# Interface replacements in a minibinder against a transglutaminase-like protein

The target is a transglutaminase-like putative cysteine protease from Flavobacteriaceae.

Target sequence: MPTEFAITYSTQNEYESLVNGAFWQFLIIPEENDTQQLLDWEMKSNIQLDQNESVNGLGFKSIHAHTKEKFTKADFKASFRVQKKSSNPFDFIPNQNWQADLEEIQSIAFRTVNEIFLRKTRFTELPSDFTTIFPFNANKNVFENLMALNHWVFVHLFFKVGVTHVDTPLQEIIEKRHGVCQDFTHLFLAIARANHIPARYVSGYLHQGNGYFGDSQMHAWAEAYVPQAGWVGFDPTNDILVANDHIKICHGLDYSDCSPLKGVVYSSGGNKTSHSIEVRSSQQ

Starting binder sequence: MRLMDDEEREAALEMIAENPDFYEIDGPEGEYKVYDDEDTGLYVVIDEDGDFYEADVDEIWDLM

A model of the two together, with the target as the first chain:
């Protein structure tokens, strides 16, 4: 039975000095796919905006908002109704072992289609000291190894807000063992890609009230290619596979492709900004 | 975006001197300063190499 979610994304942006206009890009609209249907949505603001829906270079919907009005405060509230179909990530027949899986994912045909999600980025390249930090077990298939990786990332890192930022390098994450969903996801991606598994960063919403880490903010998790199953979601922040409680917005190579909000303001420079973000979700 | 010639660049520098406010964009292809040219309804974009471009509003989205 499909489940309906009501999602609210709210952000408040305060500027120390008057700004004379701004451009904002929002990457917050739930994806329409085989498991998700976007029923309706709207976004409101305290500022009059020229607002358009667009599609970015990776094929995901974005909201472009532009104003030439003067302001010190820009508030946005977007509401989405999403229908989510039940899914079971265990409902497939896996290959018997790692070598059978590897033959599928190392073929030239497969790599030609999926090469982009094998690329190392500045946030997903393992530092030289850590290239073997989690060695895959050749006696297990890809799915078993990815589940073990998901659990290992969950145990290795400690969820803690306020200790990292969007530009924190992966080496610091590994050494200090603290972070938020972005950091957990980047570590997962780095290790998966180092083991030749296509993997991608996913941004989305996580249904509140089930005790999950990161359910009151924008959430992030990994998708990785599992032979015989396709793209399977892994949430290392919560040590779970992705199913009905995760609502996908977009994916990319790392956080840089999935930032929920990019904004620039028209000023003489040096205008400090404070931001707050709140995500709420409810099931009908 | 369209690369400006020397005459256009000189006019843009005079415009900037009169109103130095700008959008500062740190985008995937690099950093830009973007100035609103109210006389034309377009934008002056300056890249990291110091090259000056004319752009419309739709092209600004691609820099972000």
């Amino acid at each position: 039975m499909p489940t309906e979610f009501a999602i609210t994304y709210s952000t408040q942006n305060e500027y120390e000095s008057l700004v004379n206009g701004a451009f904002w890009q929002f990457l917050i609209i739930p994806e329409e796919n085989d498991t998700q249907q976007l029923l309706d949505w709207e976004m409101k603001s305290n500022i009059q905006l020229d607002q358009n829906e667009s599609v970015n270079g990776l094929g995901f919907k974005s909201i472009h908002a532009h104003t030439k009005e003067k302001f010190t405060k820009a508030d946005f509230k977007a509401s989405f109704r999403v229908q989510k179909k039940s899914s079971n990530p265990f409902d497939f027949i896996p290959n018997q072992n790692w070598q059978a899986d590897l033959e599928e994912i190392q073929s030239i045909a497969f790599r030609t289609v999926n090469e982009i999600f094998l690329r190392k980025t500045r946030f997903t390249e393992l530092p030289s000291d850590f290239t073997t930090i989690f060695p895959f077990n050749a006696n297990k298939n890809v799915f078993e190894n990815l589940m073990a990786l998901n659990h290992w990332v969950f145990v290795h890192l400690f969820f803690k807000v306020g200790v990292t930022h969007v530009d924190t390098p992966l080496q610091e994450i590994i050494e200090k063992r603290h972070g938020v969903c972005q950091d957990f996801t980047h570590l997962f991606l780095a290790i998966a890609r180092a083991n030749h598994i296509p993997a991608r960063y996913v941004s989305g919403y996580l249904h509140q009230g089930n005790g999950y880490f990161g359910d009151s903010q924008m959430h992030a998790w990994a998708e990785a290619y599992v032979p015989q199953a396709g793209w399977v979601g892994f949430d290392p922040t919560n040590d779970i596979l992705v199913a009905n409680d995760h609502i996908k917005i977009c994916h990319g190579l790392d956080y840089s492709d999935c930032s929920p909000l990019k904004g620039v303001v028209y000023s003489s420079g040096g205008n400090k900004t404070s931001h707050s973000i709140e995500v709420r979700s409810s099931q009908q | 975006m369209r690369l400006m010639d020397d005459e256009e660049r000189e006019a843009a520098l005079e415009m900037i001197a009169e109103n130095p406010d700008f959008y500062e964009i740190d985008g995937p292809e690099g950093e830009y300063k973007v100035y609103d040219d109210e006389d034309t309804g377009l934008y002056v974009v300056i890249d990291e190499d110091g090259d000056f471009y004319e752009a419309d509003v739709d092209e600004i989205w691609d820099l972000m």

All structures and effects on binding are computational predictions, not measurements.

## 1. F22M and I60N

In the starting binder, Phe22 on the first strand forms a backbone-to-backbone hydrogen bond with target Ser267 and rests against Ser268. Binder Ile60, on the second helix, contacts target Phe23. The variant is predicted to bind far more weakly and cannot be placed reliably. Polar asparagine is probably a poor partner for an aromatic ring, although F22M may also contribute.

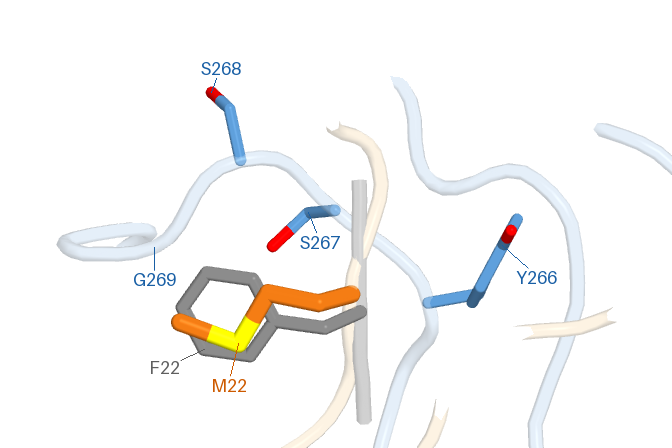
F22M, overlaid on the earlier pose near target Tyr266, Ser267 and Ser268, with the old side chain gray, the new one orange and target residues blue. Here and below, any dashes link polar atoms that lie close in one sampled model; the description keeps to bonds found in a majority of the models.

## 2. D36H and I60F

Binder Asp36, on the second strand, forms a salt bridge with target Lys68 and a backbone hydrogen bond to Tyr266, while Ile60 lies against target Phe23. This pair scores far below the starting design, with no dependable binding mode. Histidine removes the negative charge facing the lysine, and phenylalanine may crowd the helix contact.

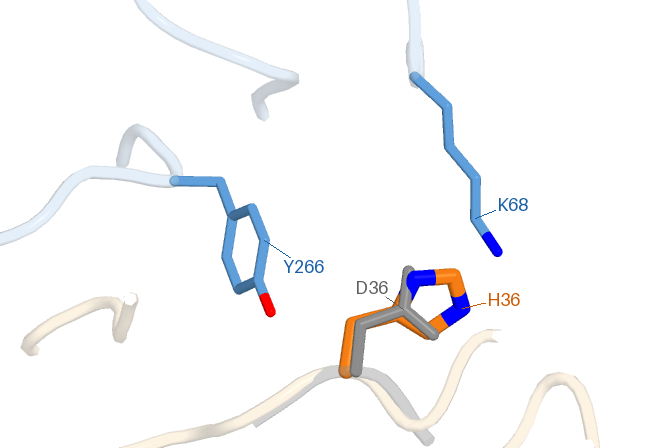
D36H, overlaid on the earlier pose, with target Lys68 and Tyr266.

## 3. Y43S and V57Q

Tyr43 on the binder's third strand and Val57 on its second helix both touch target Phe23. Replacing them is computed to be highly unfavorable, so the starting design remains the incumbent. No convincing complex emerges, plausibly because two polar side chains cannot supply the hydrophobic cover that the target ring had.

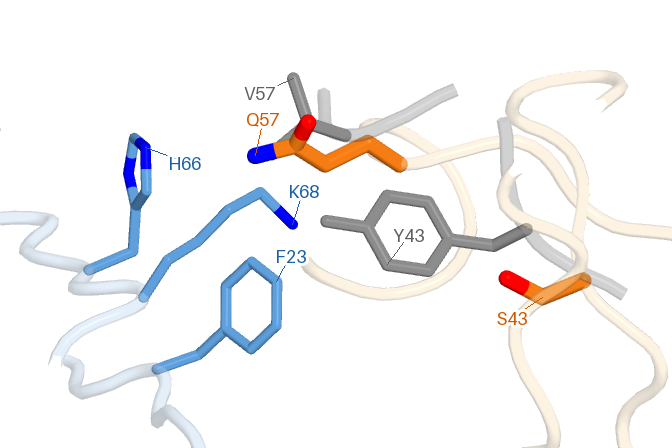
V57Q and Y43S with target Phe23, His66 and Lys68.

## 4. Y35W and V57F

Binder Tyr35, on the second strand, only grazes target Tyr266, and Val57 sits against target Phe23. The variant is predicted to bind much more tightly and becomes the incumbent.

Phe57 reaches both Phe23 and His66 of the target, while Trp35 stays peripheral. Binder Asp21 loses its packing against target Ser268, as does binder Trp61 against target Trp24. Broader coverage by the helix may explain the gain, but neither replacement is tested alone.

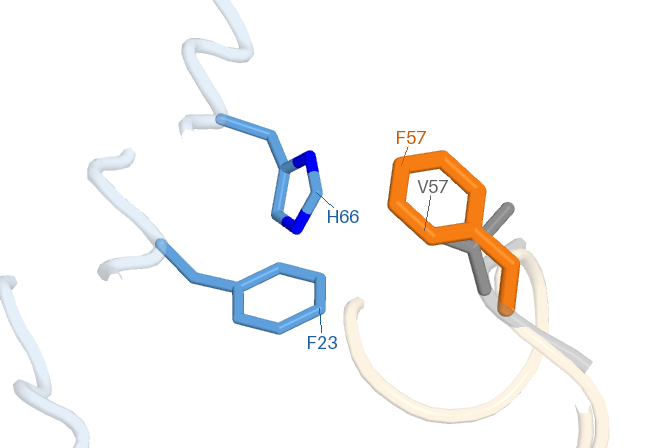
V57F with target Phe23 and His66.

## 5. F22D, E24D, I25L and F57W

On the binder's first strand, Phe22 pairs with the backbone of target Ser267, Glu24 skims target Val264, Gly269 and Gly270, and Ile25 contacts target Val264. Binder Phe57 covers target Phe23 and His66. Together, the replacements are predicted to impair binding severely, leaving the binder's position uncertain. Aspartate favors strands poorly, so adding two may disrupt the pairing, and tryptophan may be too bulky.

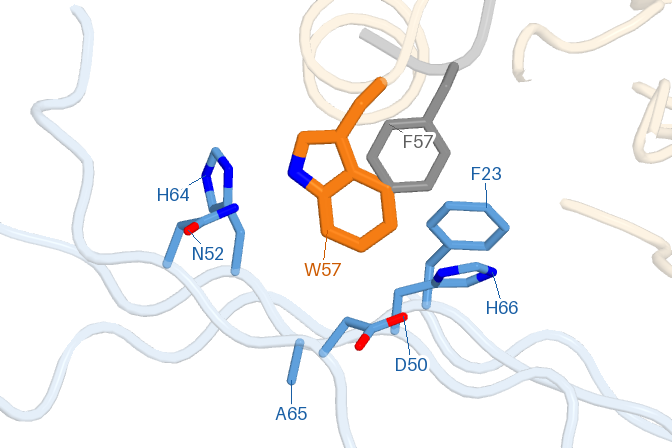
F57W with target Phe23, His64, His66 and their neighbors.

## 6. Y23A, V34S, F57V and W61Y

Tyr23, on the binder's first strand, touches target Ala22, Phe23 and Val264 through Tyr266, while Val34 on the second strand only brushes target Tyr266. On the helix, Phe57 contacts target Phe23 and His66, and Trp61 spans target Phe23, Gln25 and His64 through His66. The variant scores above the incumbent, and all four replacements are carried forward.

Ala23 still meets target Val264 through Tyr266, and the restored Val57 keeps both partners of Phe57, so those contacts need no ring. Ser34 hydrogen-bonds to target Tyr266, and Tyr61 to target His66 and the backbone of Ala65 and His66. Target Tyr266 also gains packing from binder Tyr43 but loses interactions with binder Asn19, Asp21 and Asp36. The smaller side chains may fit together better, though their individual contributions are unresolved.

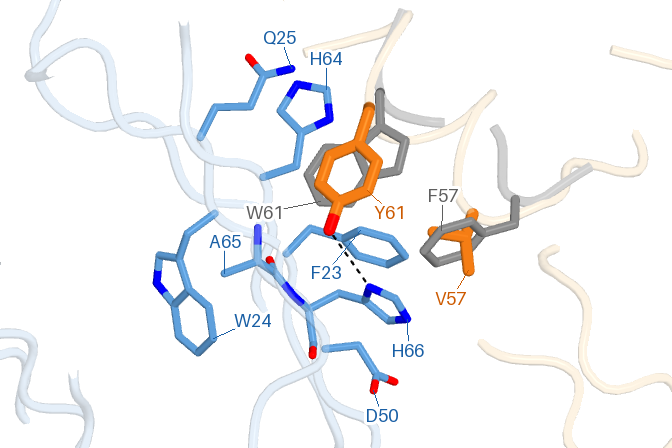
W61Y and F57V with target Phe23, Gln25 and His64 through His66.

## 7. A23G and I60V

Binder Ala23 lies along target Val264 through Tyr266, and Ile60 meets target Phe23. Each loses one carbon, and the result is expected to be a much weaker binder. No reliable complex is obtained. Glycine may loosen the strand, while valine may fall short of the target ring or weaken the helix.

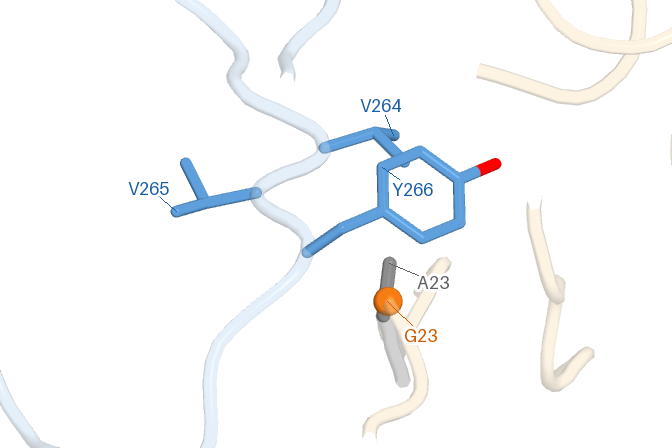
A23G, overlaid on the earlier pose, with target Val264, Val265 and Tyr266.

## 8. Y43W and M64E

Binder Tyr43 bridges target Phe23 and Tyr266. The binder's terminal Met64 nestles between two target segments, Phe23 through Gln25 and Lys262 through Val264. The variant scores far below the incumbent. The binder shifts to another pose, where neither new residue holds a consistent contact. Burying glutamate in the methionine's largely nonpolar site is probably costly, and tryptophan may not fit.

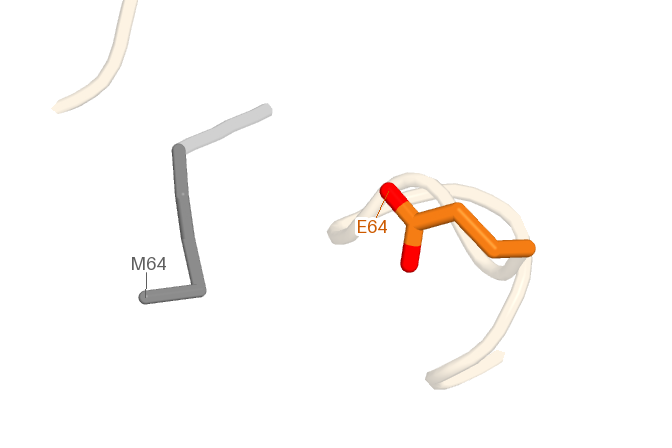
M64E, with the incumbent overlaid on the variant's pose.

## 9. V57T and I60V

Binder Val57 and Ile60 both rest on target Phe23, with Val57 also reaching target His66. These conservative replacements are computed to be strongly unfavorable. The pose changes, and neither new side chain engages the target steadily. The patch appears sensitive to an added hydroxyl, a shorter side chain or both.

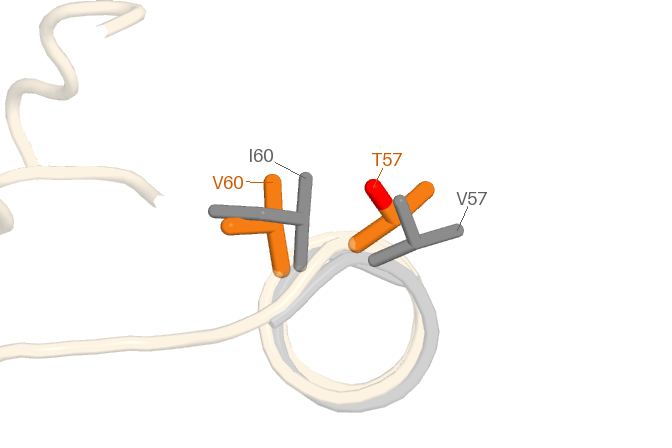
V57T and I60V, with the incumbent overlaid on the variant's pose.

## 10. N19D and Y61F

The binder's loop residue Asn19 has no persistent target contact. Tyr61 lies against target Phe23 and His64 through His66, with hydrogen bonds to Gln25, Ala65 and His66. Predicted binding is essentially unchanged, and the incumbent is retained.

Phe61 preserves the packing without those hydrogen bonds. Elsewhere, binder Asp21 gains a hydrogen bond to target Ser268, and binder Phe22 loses its pairing with target Ser267. The ring at position 61 therefore seems to matter more than its hydroxyl.

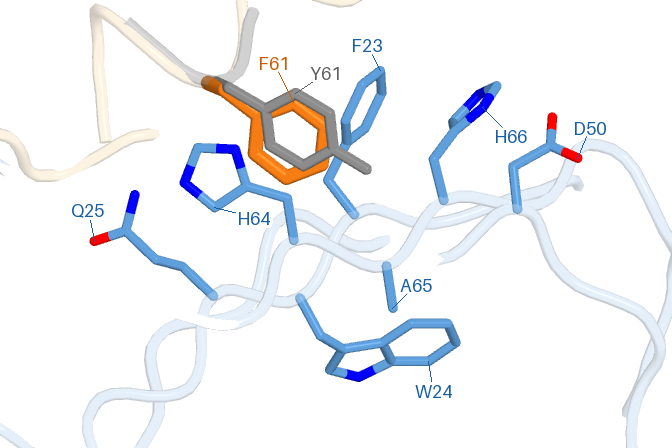
Y61F with target Phe23, Gln25 and His64 through His66.

## 11. A23Q and Y61F

Binder Ala23 contacts target Val264 through Tyr266, and Tyr61 covers target Phe23 and His64 through His66. This variant is predicted to bind far more weakly.

Phe61 packs as in the previous variant, which points to A23Q as the likely cause. Gln23 hydrogen-bonds to the backbone of target Val265 and Ser267 but leaves Val264, and binder Asp21 loses its contacts with target Asn20, Ser267 and Ser268. The new hydrogen bonds apparently fail to offset the disturbed fit.

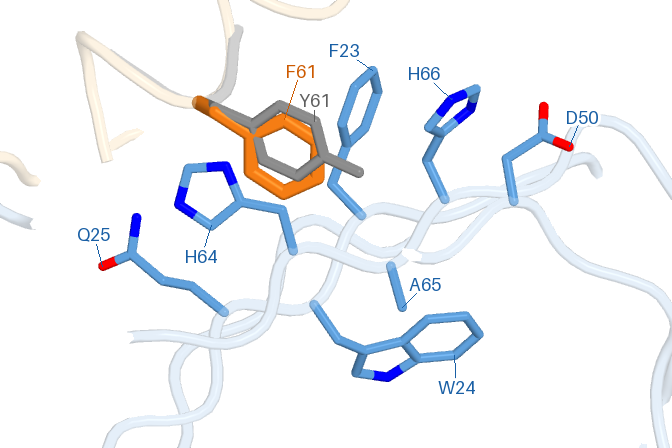
Y61F beside target Phe23, Trp24, His64 and His66.

## 12. D21E and Y61R

Asp21, in a binder loop, hydrogen-bonds to target Asn20 and the backbone of Ser268, while Tyr61 sits on the target's Phe23 and histidine patch. The pair is predicted to impair binding greatly and yields no trustworthy pose. Flexible, charged arginine probably substitutes poorly for an aromatic ring, and the longer glutamate may misalign the loop's hydrogen bonds.

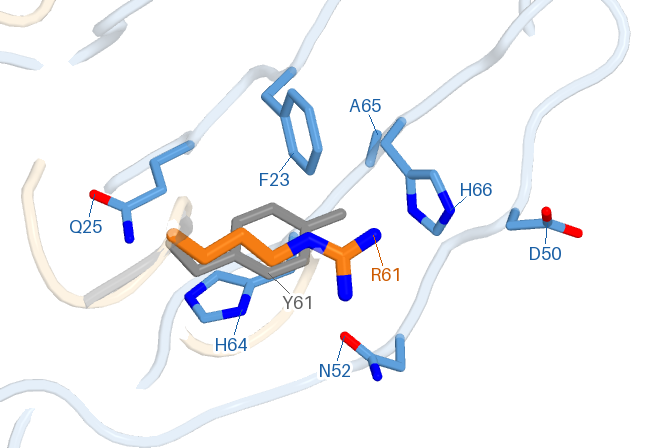
Y61R, overlaid on the earlier pose, with target Phe23, Asp50, His64 and His66.

## 13. Y43M, V57Y, Y61S and M64L

Binder Tyr43, Val57, Tyr61 and Met64 all surround target Phe23. Changing them together gives a variant that scores far below the incumbent and has no well-defined placement. Loss of the ring at position 61 is a plausible cause, but it cannot be separated from the reshaping of the rest of the cluster.

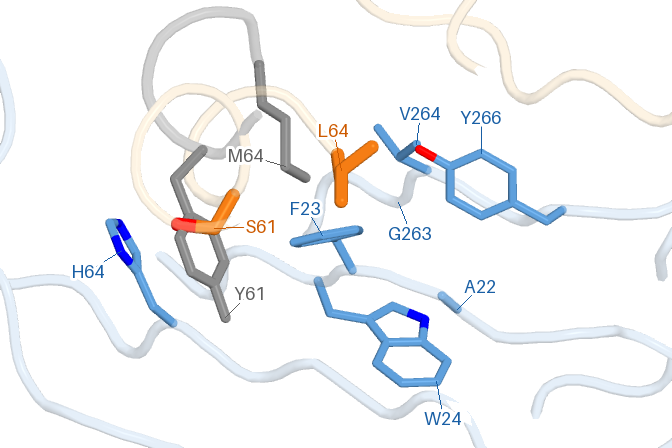
Y61S and M64L, overlaid on the earlier pose, with target Phe23, Trp24, His64 and Val264.

## 14. D21E, F22L, V57T and Y61D

Binder Asp21 and Phe22 hold the target strand around Ser267, while Val57 and Tyr61 share target Phe23 and His66. The variant is expected to be a far weaker binder. It adopts a different pose, with none of the new residues in stable contact. Making the helix face polar and charged probably removes much of its attraction to the aromatic patch, though the other replacements may add to the loss.

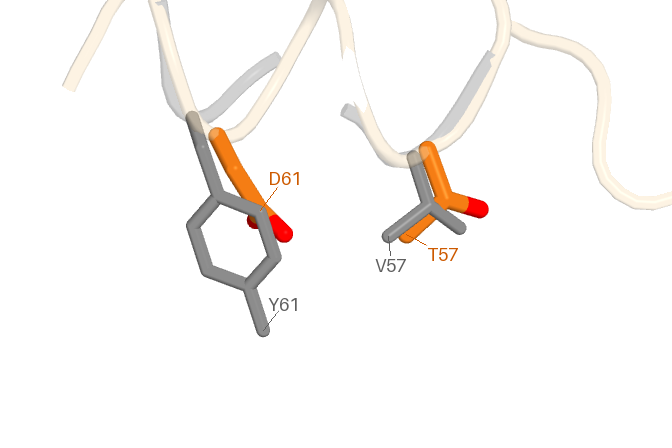
Y61D and V57T, with the incumbent overlaid on the variant's pose.

## 15. D21R, A23R, W35M and Y61T

Binder Asp21 and Ala23 line target Val264 through Ser268, Trp35 lightly touches target Tyr266, and Tyr61 covers target Phe23 and the nearby histidines. The combination is computed to be very unfavorable, with no credible bound structure. Two long, positive side chains may disrupt the strand contact, while threonine offers the helix much less packing surface.

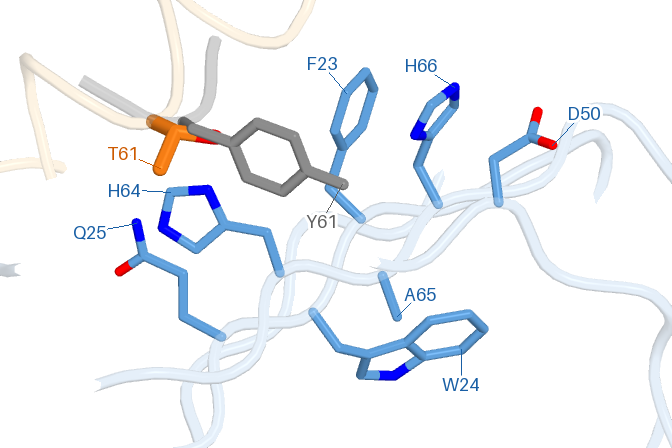
Y61T, overlaid on the earlier pose, with target Phe23, Gln25, His64 and His66.

## 16. W35Y and D36E

Binder Trp35 makes only marginal contact with target Tyr266, and Asp36 forms the salt bridge with target Lys68. These replacements are predicted to improve binding, and the variant becomes the incumbent.

The restored Tyr35 remains marginal, and Glu36 keeps the salt bridge. Binder Gly41 gains a backbone hydrogen bond to target Lys68, and Phe22 gains packing against target Gly269. Hydrogen bonds from binder Asp21 to target Asn20 and from binder Met64 to target Lys262 disappear. Glutamate's extra reach may position the lysine better, although W35Y could share the credit.

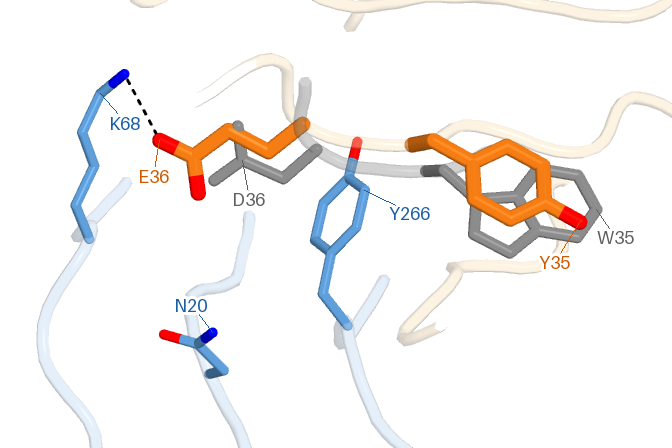
D36E and W35Y with target Asn20, Lys68 and Tyr266.

## 17. Y35V and M64R

Binder Tyr35 lies at the fringe of target Tyr266, and Met64 fills the site bordered by target Phe23, Trp24, Lys262 and Val264. The variant is predicted to bind much more weakly than the incumbent, and its pose is unresolved. Arginine probably suits this largely nonpolar, lysine-bordered site poorly, though an effect of Y35V on the binder's fold cannot be excluded.

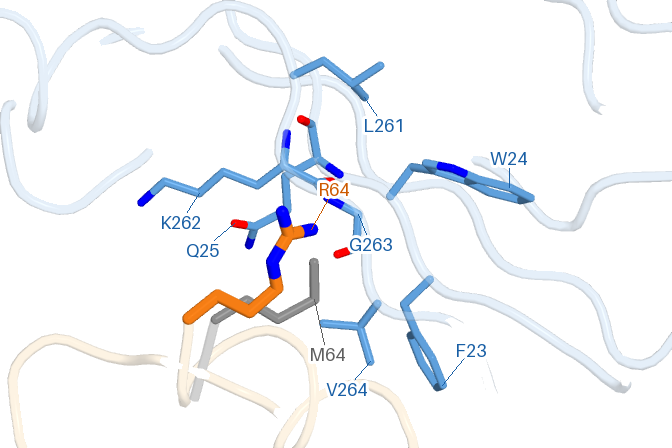
M64R, overlaid on the earlier pose, with target Phe23, Trp24, Lys262 and Val264.

## Final design and target preferences

The best design is variant 16, which scores far above the starting binder and has a confidently predicted interface. Its net replacements are Y23A, V34S, D36E and W61Y, since positions 35 and 57 return to their original residues.

Final binder sequence: MRLMDDEEREAALEMIAENPDFAEIDGPEGEYKSYEDEDTGLYVVIDEDGDFYEADVDEIYDLM

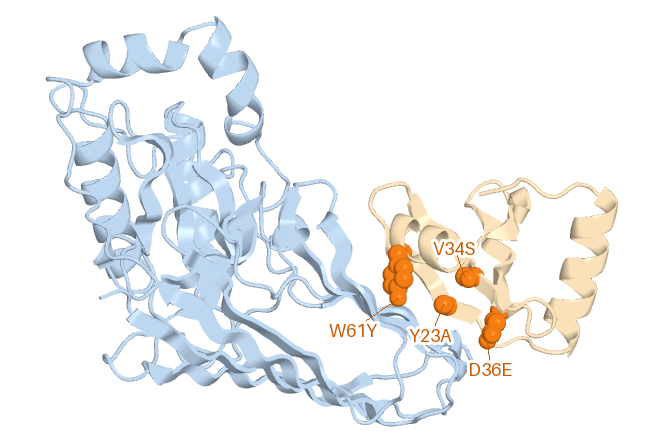
The final complex, with the target pale blue, the binder pale orange and side chains that differ from the start as orange spheres.

The predictions favor a hydrophobic cluster around target Phe23, built from binder Tyr43, Val57, Ile60, Tyr61 and Met64. Position 57 accepts valine or phenylalanine, depending on its neighbors, and every variant that replaces Ile60 fares poorly. Position 61 suits an aromatic ring against target His64 through His66, with tyrosine and phenylalanine appearing comparable. Flexible, uncharged methionine suits position 64.

Along target Val264 through Gly269, the favored binder offers Asp21, backbone pairing at position 22, a compact alanine at 23 and a hydrophobic Ile25. A serine at 34 hydrogen-bonds to target Tyr266, and an acidic residue at 36, glutamate in the best design, pairs with target Lys68.

The predictions argue against charged or small polar residues in the hydrophobic cluster, against glycine, glutamine or arginine at binder position 23, and against removing the negative charge at 36. Because every variant combines replacements, these preferences are inferences about combinations and are less certain for any single residue.